# Minibinder interface with a PIN domain-containing protein

The target was a PIN domain-containing protein from Oscillospiraceae.

Target sequence: MNSFDSFLNPERKPNIRFKLSPYPDEFEMRLLSAEEDREILRRMQGDKKLDGADALIAYAAEALVVPDLHNADFQDKLSKKAGRPVLSPADALVAMTTSAELSAILGAYTEFSGVDVTFTEGVEEIKN

Starting binder sequence: PEELLEQMKELAKKIEEKLAKGENAEEELDEFKDIMFEFIDEYPHLEFSKEFKNLPFKYLYLSYLYKRQQEEKENQ

Predicted complex (target, then binder):
């Protein structure tokens, strides 16, 4: 091996799948690229209205493959159900979930991303 | 870069203590955010270093916990 092929096509963790009690279908998450990660941070840096909670929700919303929170029909259905505009994946995630469900999804994201987060002790066990 | 890293770690501990007591941590969170971006701007080659890479997520998660706590107080 001439050194570069392994860096071009690394074997990363597969997407994770998990169940959350009220939802009959499994959630599926992917890893974000460093570029996607940096883009979310830079958005927070440039928009003082966005706080760290908003950014974390944006990370999780971008990572979800199932449900696809970018889907326009799904966003329209969520907007109608919530009685307010849903215009982004982050808006969709908040509109779809209760506070406890959101916390569980954010906890799953932080654990999956491979970041050593010592604060996961405050999150209830997620049923698989 | 060690000074900024130490400041962020101290702020994280202070924020954790204030969350446990139900105290206002707005200033500490704002300061953490400012120092975090100062670090990234001054030391872009260290953004993904082992010493720093967990600190943005620490800030994000503490921000989320704080926001939830404030929302619960407003609903009481």
């Amino acid at each position: 091996m001439n050194s570069f092929d392994s860096f071009l096509n690394p074997e990363r963790k597969p997407n994770i799948r998990f169940k959350l009690s009220p939802y009959p279908d499994e959630f599926e998450m992917r890893l974000l690229s460093a570029e996607e990660d940096r883009e979310i941070l830079r958005r927070m840096q440039g928009d003082k209205k966005l706080d760290g909670a908003d950014a974390l929700i944006a990370y999780a919303a971008e990572a979800l493959v199932v449900p696809d929170l970018h889907n326009a029909d799904f966003q329209d259905k969520l907007s109608k159900k919530a009685g307010r505009p849903v215009l982004s994946p982050a808006d969709a995630l908040v509109a779809m979930t209760t506070s406890a469900e959101l916390s569980a999804i954010l906890g799953a994201y932080t654990e999956f991303s491979g970041v050593d987060v010592t604060f996961t002790e405050g999150v209830e066990e997620i049923k698989n | 870069p060690e000074e900024l890293l130490e400041q962020m770690k101290e702020l994280a501990k202070k924020i954790e203590e204030k969350l446990a007591k139900g105290e206002n941590a707005e200033e500490e969170l704002d300061e953490f955010k400012d120092i975090m971006f100062e670090f990234i701007d001054e030391y872009p080659h260290l953004e993904f270093s082992k010493e720093f890479k967990n600190l943005p997520f620490k800030y994000l998660y503490l921000s989320y916990l704080y926001k939830r706590q404030q929302e619960e107080k407003e609903n009481q």

All structures and effects on binding were computed with a model, not measured.

## The loop and helix 3

The first mutant carried F48Q, replacing a loop phenylalanine that only grazed target R38. It was predicted to weaken binding, so the starting design remained the parent, the best design so far. The mutant could not be placed reliably on the target. So light a contact hardly explains the loss, though the ring may have supported the loop's shape.

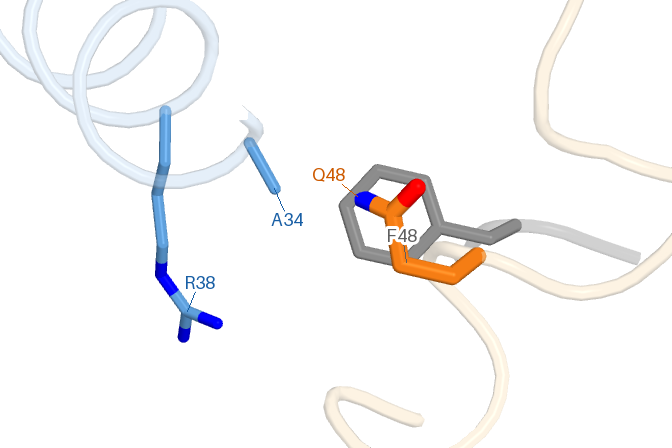
F48Q beside target A34 and R38, with the old side chain in gray, the new one in orange and target residues in blue. The close-ups each come from a single predicted structure, whose polar contacts are dashed; the text goes by what most predictions agree on, which may be fewer bonds.

L62A shortened a helix 3 leucine that rested against target F119. The replacement was predicted to be tolerated, but brought no gain and was not kept. Alanine still touched target F119, now joined by binder A12 and I15, and binder E16 gained a hydrogen bond to the backbone of target T120. These additions may have offset the smaller side chain and a lost bond between binder R68 and target S103.

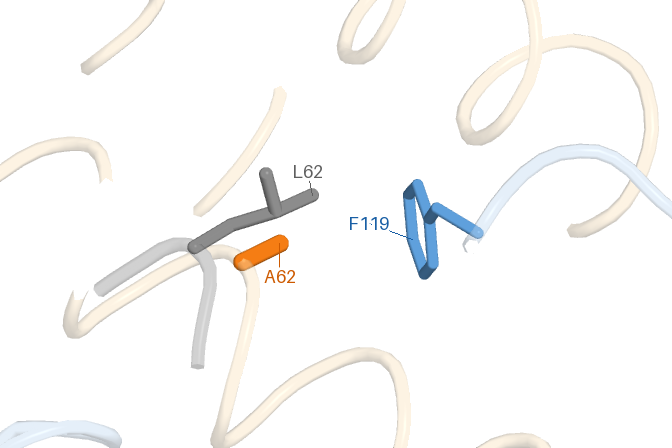
L62A with target F119.

In helix 3, K67L replaced a lysine that formed salt bridges with target D51 and D54 and lay against A53. This mutant was inferior by the score and was dropped. Its binding position was uncertain, but leucine cannot pair with two acidic side chains, which was the likely cost.

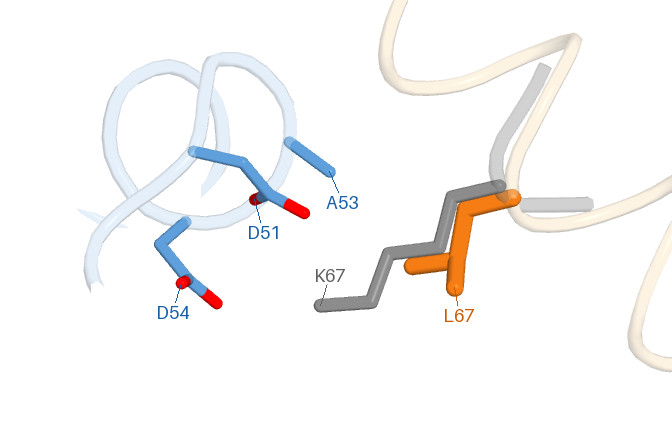
K67L with target D51, A53 and D54.

F48V put a small, branched side chain in place of the loop ring that brushed target R38. It was predicted to weaken binding greatly, and no dependable model of the complex emerged. Since both glutamine and valine fell short, the position may depend on the ring's size and shape more than on hydrophobicity alone.

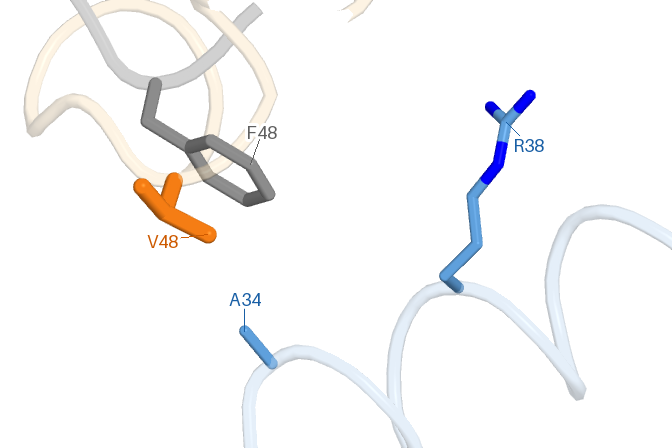
F48V near target A34 and R38.

Y64E replaced a helix 3 tyrosine that nestled among target A53, L56, S103 and L106 and hydrogen-bonded to S103. The replacement was predicted to be severely damaging. Its contacts could not be assigned with confidence, but glutamate probably gave up the ring's broad packing while bringing a charge into a largely nonpolar patch.

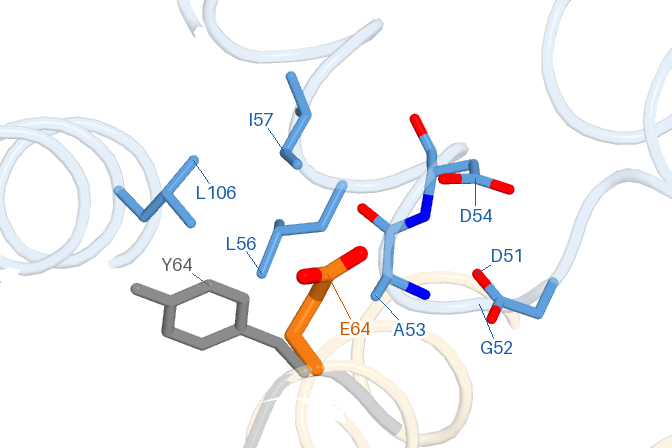
Y64E laid onto the parent's pose, with target D51, G52, A53, D54, L56, I57 and L106.

## Polar side chains across the helices

D41V removed a helix 2 aspartate that made a salt bridge with target R42 and a hydrogen bond with target Q45. It was expected to hurt binding and was set aside. The modelled complex was unreliable, although valine's inability to make either polar interaction offers a plausible reason.

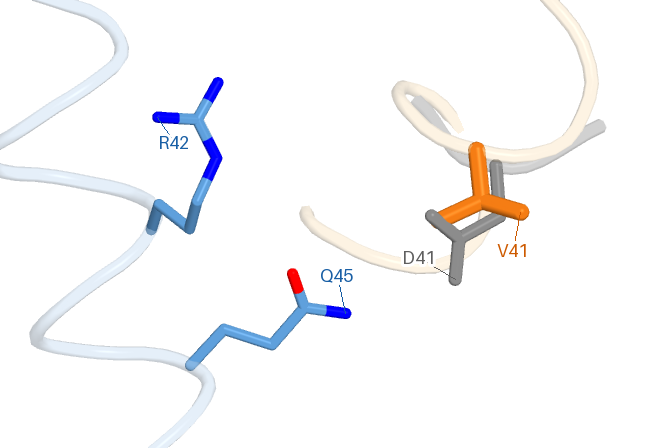
D41V with target R42 and Q45.

Also in helix 2, K33Q replaced a lysine that ran along target M44 and hydrogen-bonded to the backbone of target L50. By the score, this mutant was far inferior, and it lacked a well-defined binding position. Glutamine can donate hydrogen bonds too, so the loss may reflect its shorter reach or missing charge.

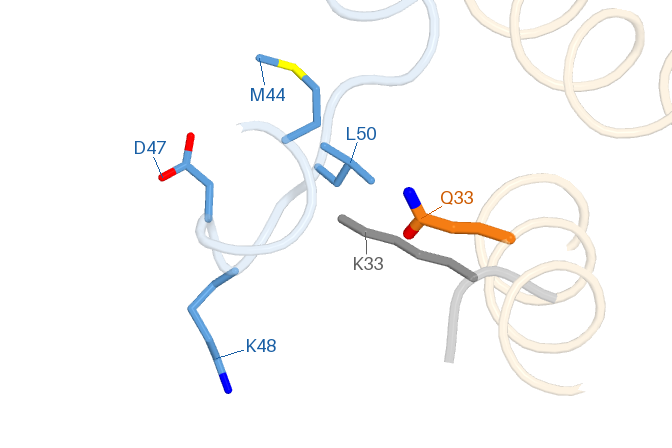
K33Q with target M44, D47, K48 and L50.

One mutant combined K33E, L60Y, K67R and R68D. In the parent, K33 contacted target M44 and L50, and L60 sat against target M44, G52, L56 and Y59. Binder K67 paired with target D51 and D54, while binder R68 hydrogen-bonded to target S99 and S103. Together the replacements were predicted to weaken binding, leaving no trustworthy picture of the contacts. The charge reversals or crowding by the tyrosine could have been responsible, but none was tested alone.

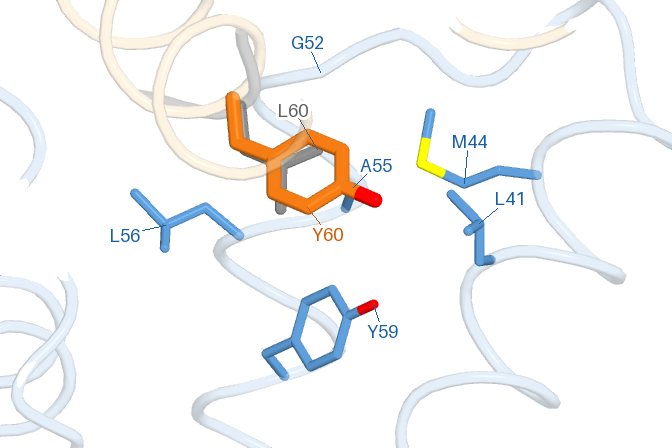
L60Y with target L41, M44, G52, A55, L56 and Y59.

E16K reversed the charge of a helix 1 glutamate that touched target F119. It was predicted to be damaging, and the starting design stayed the parent. The lysine's contacts remained uncertain, and the original contact did not explain a preference for glutamate.

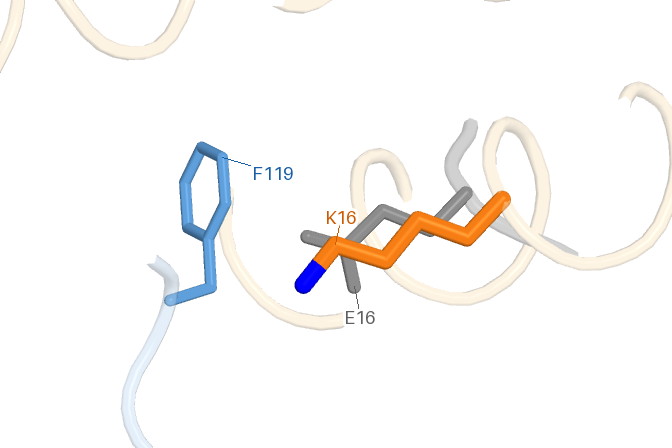
E16K beside target F119.

## The nonpolar face of helix 3 and its neighbors

Y61V exchanged a helix 3 tyrosine that leaned on target F119 for a compact aliphatic residue. It was predicted to strengthen binding greatly, and the mutant became the parent. Valine kept the contact with target F119 and added T110, while binder N54 reached target V117. The smaller side chain may have let this stretch of helix fit the target more closely.

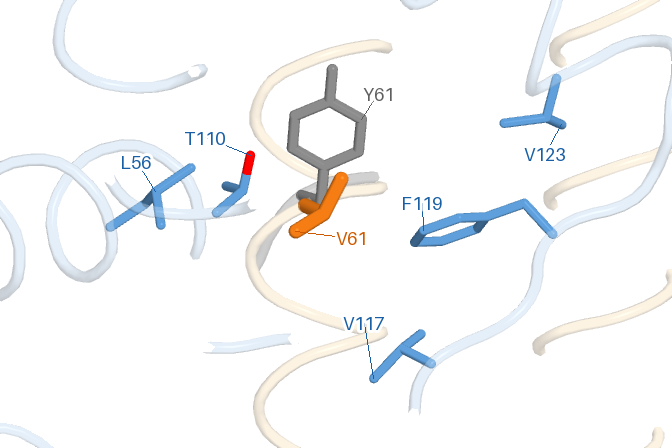
Y61V among target L56, T110, V117, F119 and V123.

P56M replaced a helix 3 proline that scarcely reached target L41. It was predicted to be advantageous and was carried forward with Y61V. Methionine settled against target L41, probably filling space that proline left open, and it also supplied a backbone NH that could steady the helix. Binder E47 gained contact with target L41 and a salt bridge to R42, and binder F48 reached target A34. In exchange, binder N54 and L60 lost touch with target V117 and M44, respectively.

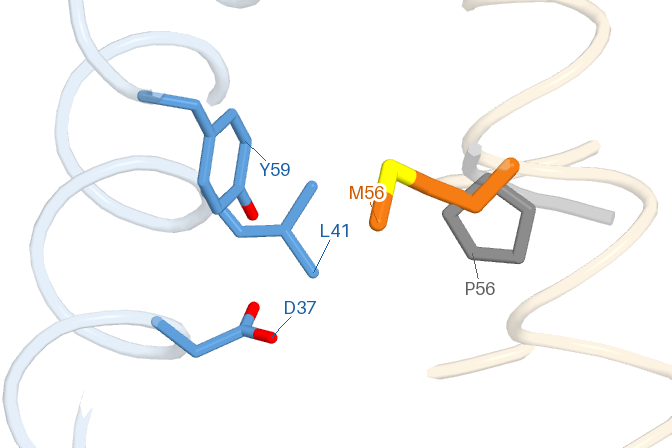
P56M with target D37, L41 and Y59.

E47V, F48K, F57Y and R68Q were made together. Binder E47 had formed salt bridges with target R38 and R42 and touched L41, and binder F48 had covered target A34, D37 and R38. Binder F57 had lain against target L56, Y59, Y109 and V115, and binder R68 had hydrogen-bonded to target S103. The combination was expected to hurt and was not kept.

Neither new loop residue held a stable target contact. Binder Y57 hydrogen-bonded to target Y109 and touched Y109, S113 and V115, but no longer met target L56 or Y59. Binder Q68 bonded to target S99 instead of S103. Lost loop contacts and nonpolar packing may have outweighed the new hydrogen bonds, though the individual effects could not be separated.

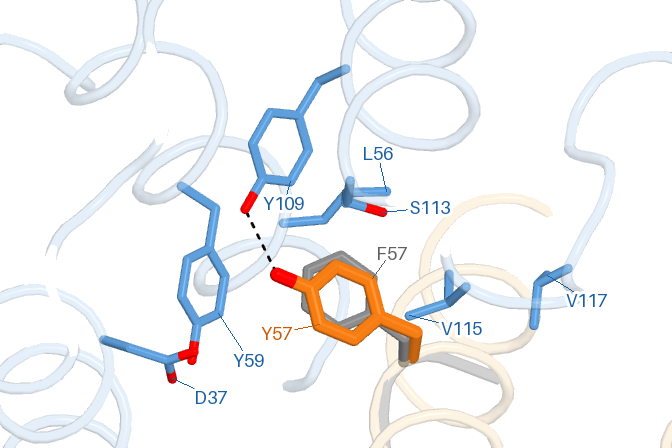
F57Y with target D37, L56, Y59, Y109, S113, V115 and V117.

## Helices 1 and 2

A20K lengthened a helix 1 alanine that had no consistent contact with the target. Predicted binding was essentially unchanged, and the parent was retained. The lysine touched target E125 without forming a salt bridge, which apparently added little.

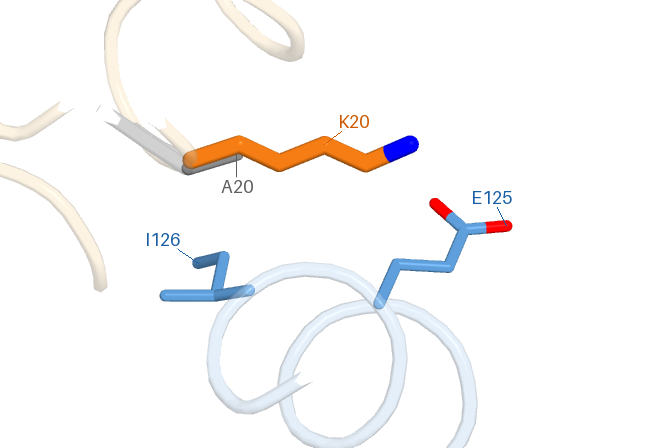
A20K near target E125 and I126.

K33R substituted arginine for the lysine that met target M44 and the backbone of target L50. It was predicted to be tolerated, with no advantage, and was not adopted. Arginine still lay along target M44 and hydrogen-bonded to the target backbone at M44, D47 and L50. A long, positive side chain seemed sufficient here, with the extra bonds bringing no net benefit.

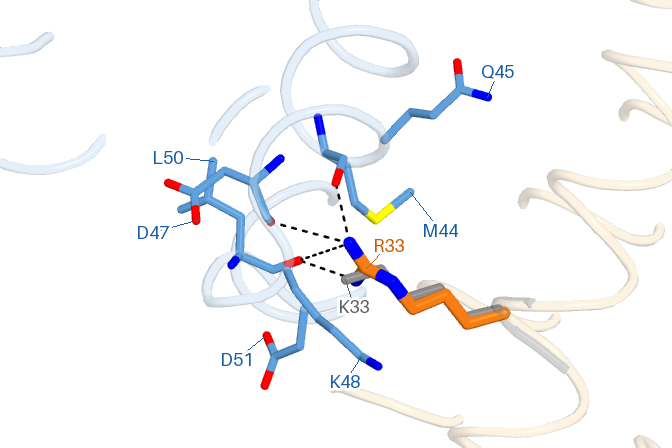
K33R with target M44, Q45, D47, K48, L50 and D51.

E38Q neutralized a helix 2 glutamate that made no lasting target contact. The mutant was level with the parent by the score and was not kept. Glutamine did not engage the target either, which probably explains the lack of effect.

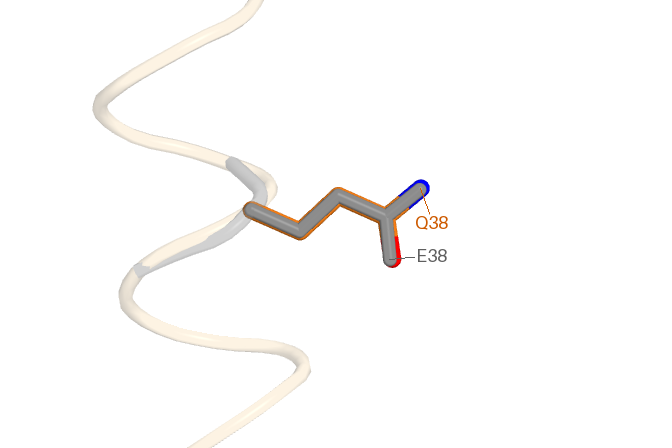
E38Q, with no target residue close enough to be drawn.

K33G removed the side chain that lay along target M44 and bonded to the backbone of target L50. This was predicted to weaken binding, so lysine stayed. Glycine held no stable target contact. Although binder L60 regained target M44, binder F37 lost target L41, and binder D41 and E47 lost their polar links to target Q45 and R42, respectively. Removing an anchor, together with glycine's flexibility, may have loosened helix 2 and the following loop.

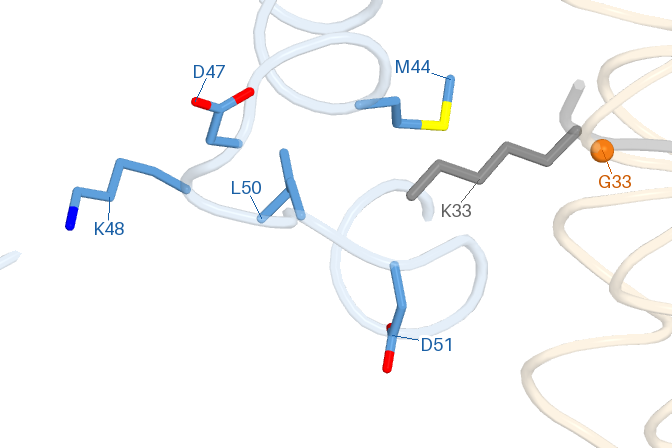
K33G with target M44, D47, K48, L50 and D51.

## The loop and the start of helix 3

N54T replaced a helix 3 asparagine that hydrogen-bonded to the backbone of target D116. It was expected neither to help nor to hurt, and the parent stood. Threonine rested against target V115 instead, so a small nonpolar contact may have compensated for the lost bond.

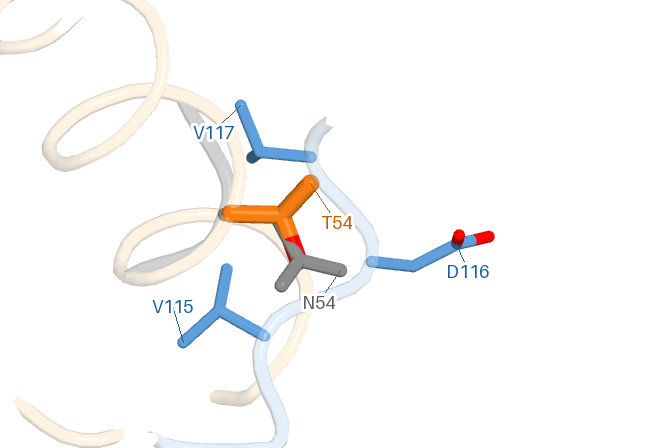
N54T with target V115, D116 and V117.

Another mutant combined E47M, K53R, K58S and Y59F. Binder E47 had paired with target R38 and R42 and touched L41, and binder K53 had formed a salt bridge with target D37. Binder K58 had touched target V117, while binder Y59 had lain against target M44 and G52, hydrogen-bonding to the G52 backbone. The set was predicted to strengthen binding and was adopted.

Binder M47 lay along target R38 without the former salt bridges, and binder R53 kept the bridge to target D37. Binder S58 touched target F119, and binder F59 retained only the packing against target G52. Elsewhere, binder E16 gained contact with target F119 and hydrogen bonds to T120, while binder Y64 lost target L56 and F119, and binder I40 lost target L41. Better seating of helix 1 may have contributed, but no single replacement could be credited.

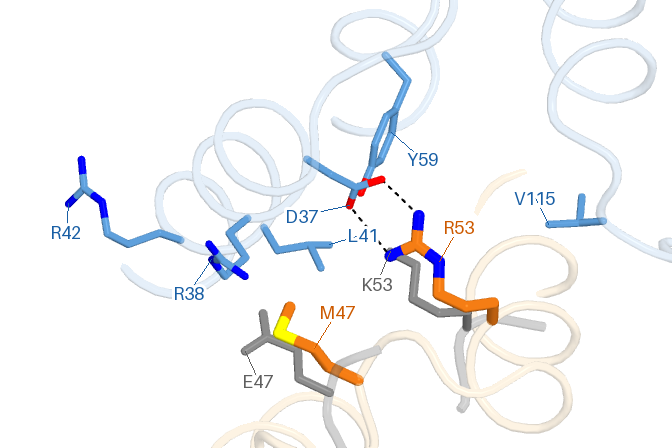
E47M and K53R with target D37, R38, L41, R42, Y59 and V115.

## The whole interface

The best design carried E47M, K53R, P56M, K58S, Y59F and Y61V. It was far superior to the starting design by the score, and its interface was modelled with confidence.

Best binder sequence: PEELLEQMKELAKKIEEKLAKGENAEEELDEFKDIMFEFIDEYPHLMFSKEFRNLMFSFLVLSYLYKRQQEEKENQ

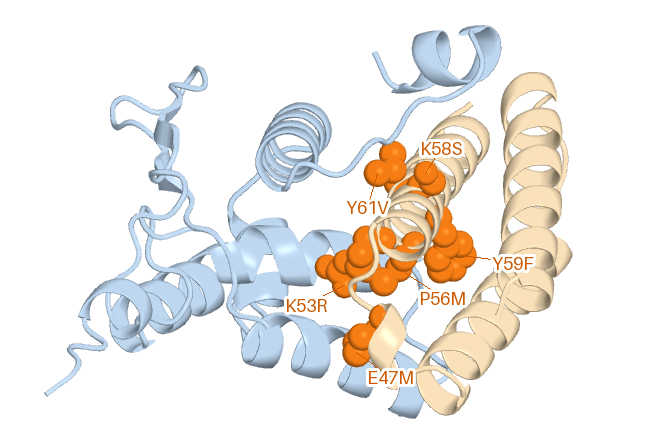
The whole final complex, with the target in pale blue, the binder in pale orange and side chains that differ from the start as orange spheres.

The predictions favored a largely nonpolar helix 3 face with side chains sized to fit. The individually supported gains were a compact valine at binder position 61, near target F119, and a methionine at position 56, against target L41. Binder F57, L60 and Y64 covered the target surface around L56, Y59, L106 and Y109, though only Y64 was tested alone.

Around this face, the predictions favored a long, positive residue at binder position 33 for the target backbone near M44 and L50, lysine at 67 for target D51 and D54, and aspartate at 41 near target Q45. They also favored keeping binder E16 and the aromatic F48. The salt bridges of binder E47 were dispensable in at least one combination, and binder positions 20, 38, 54 and 62 each tolerated the one replacement tried.

On these predictions, the binder changes most worth avoiding were an acidic residue at position 64, a shorter, uncharged one at 33 and loss of the ring at 48, followed by nonpolar replacements at 41 or 67 and charge reversal at 16.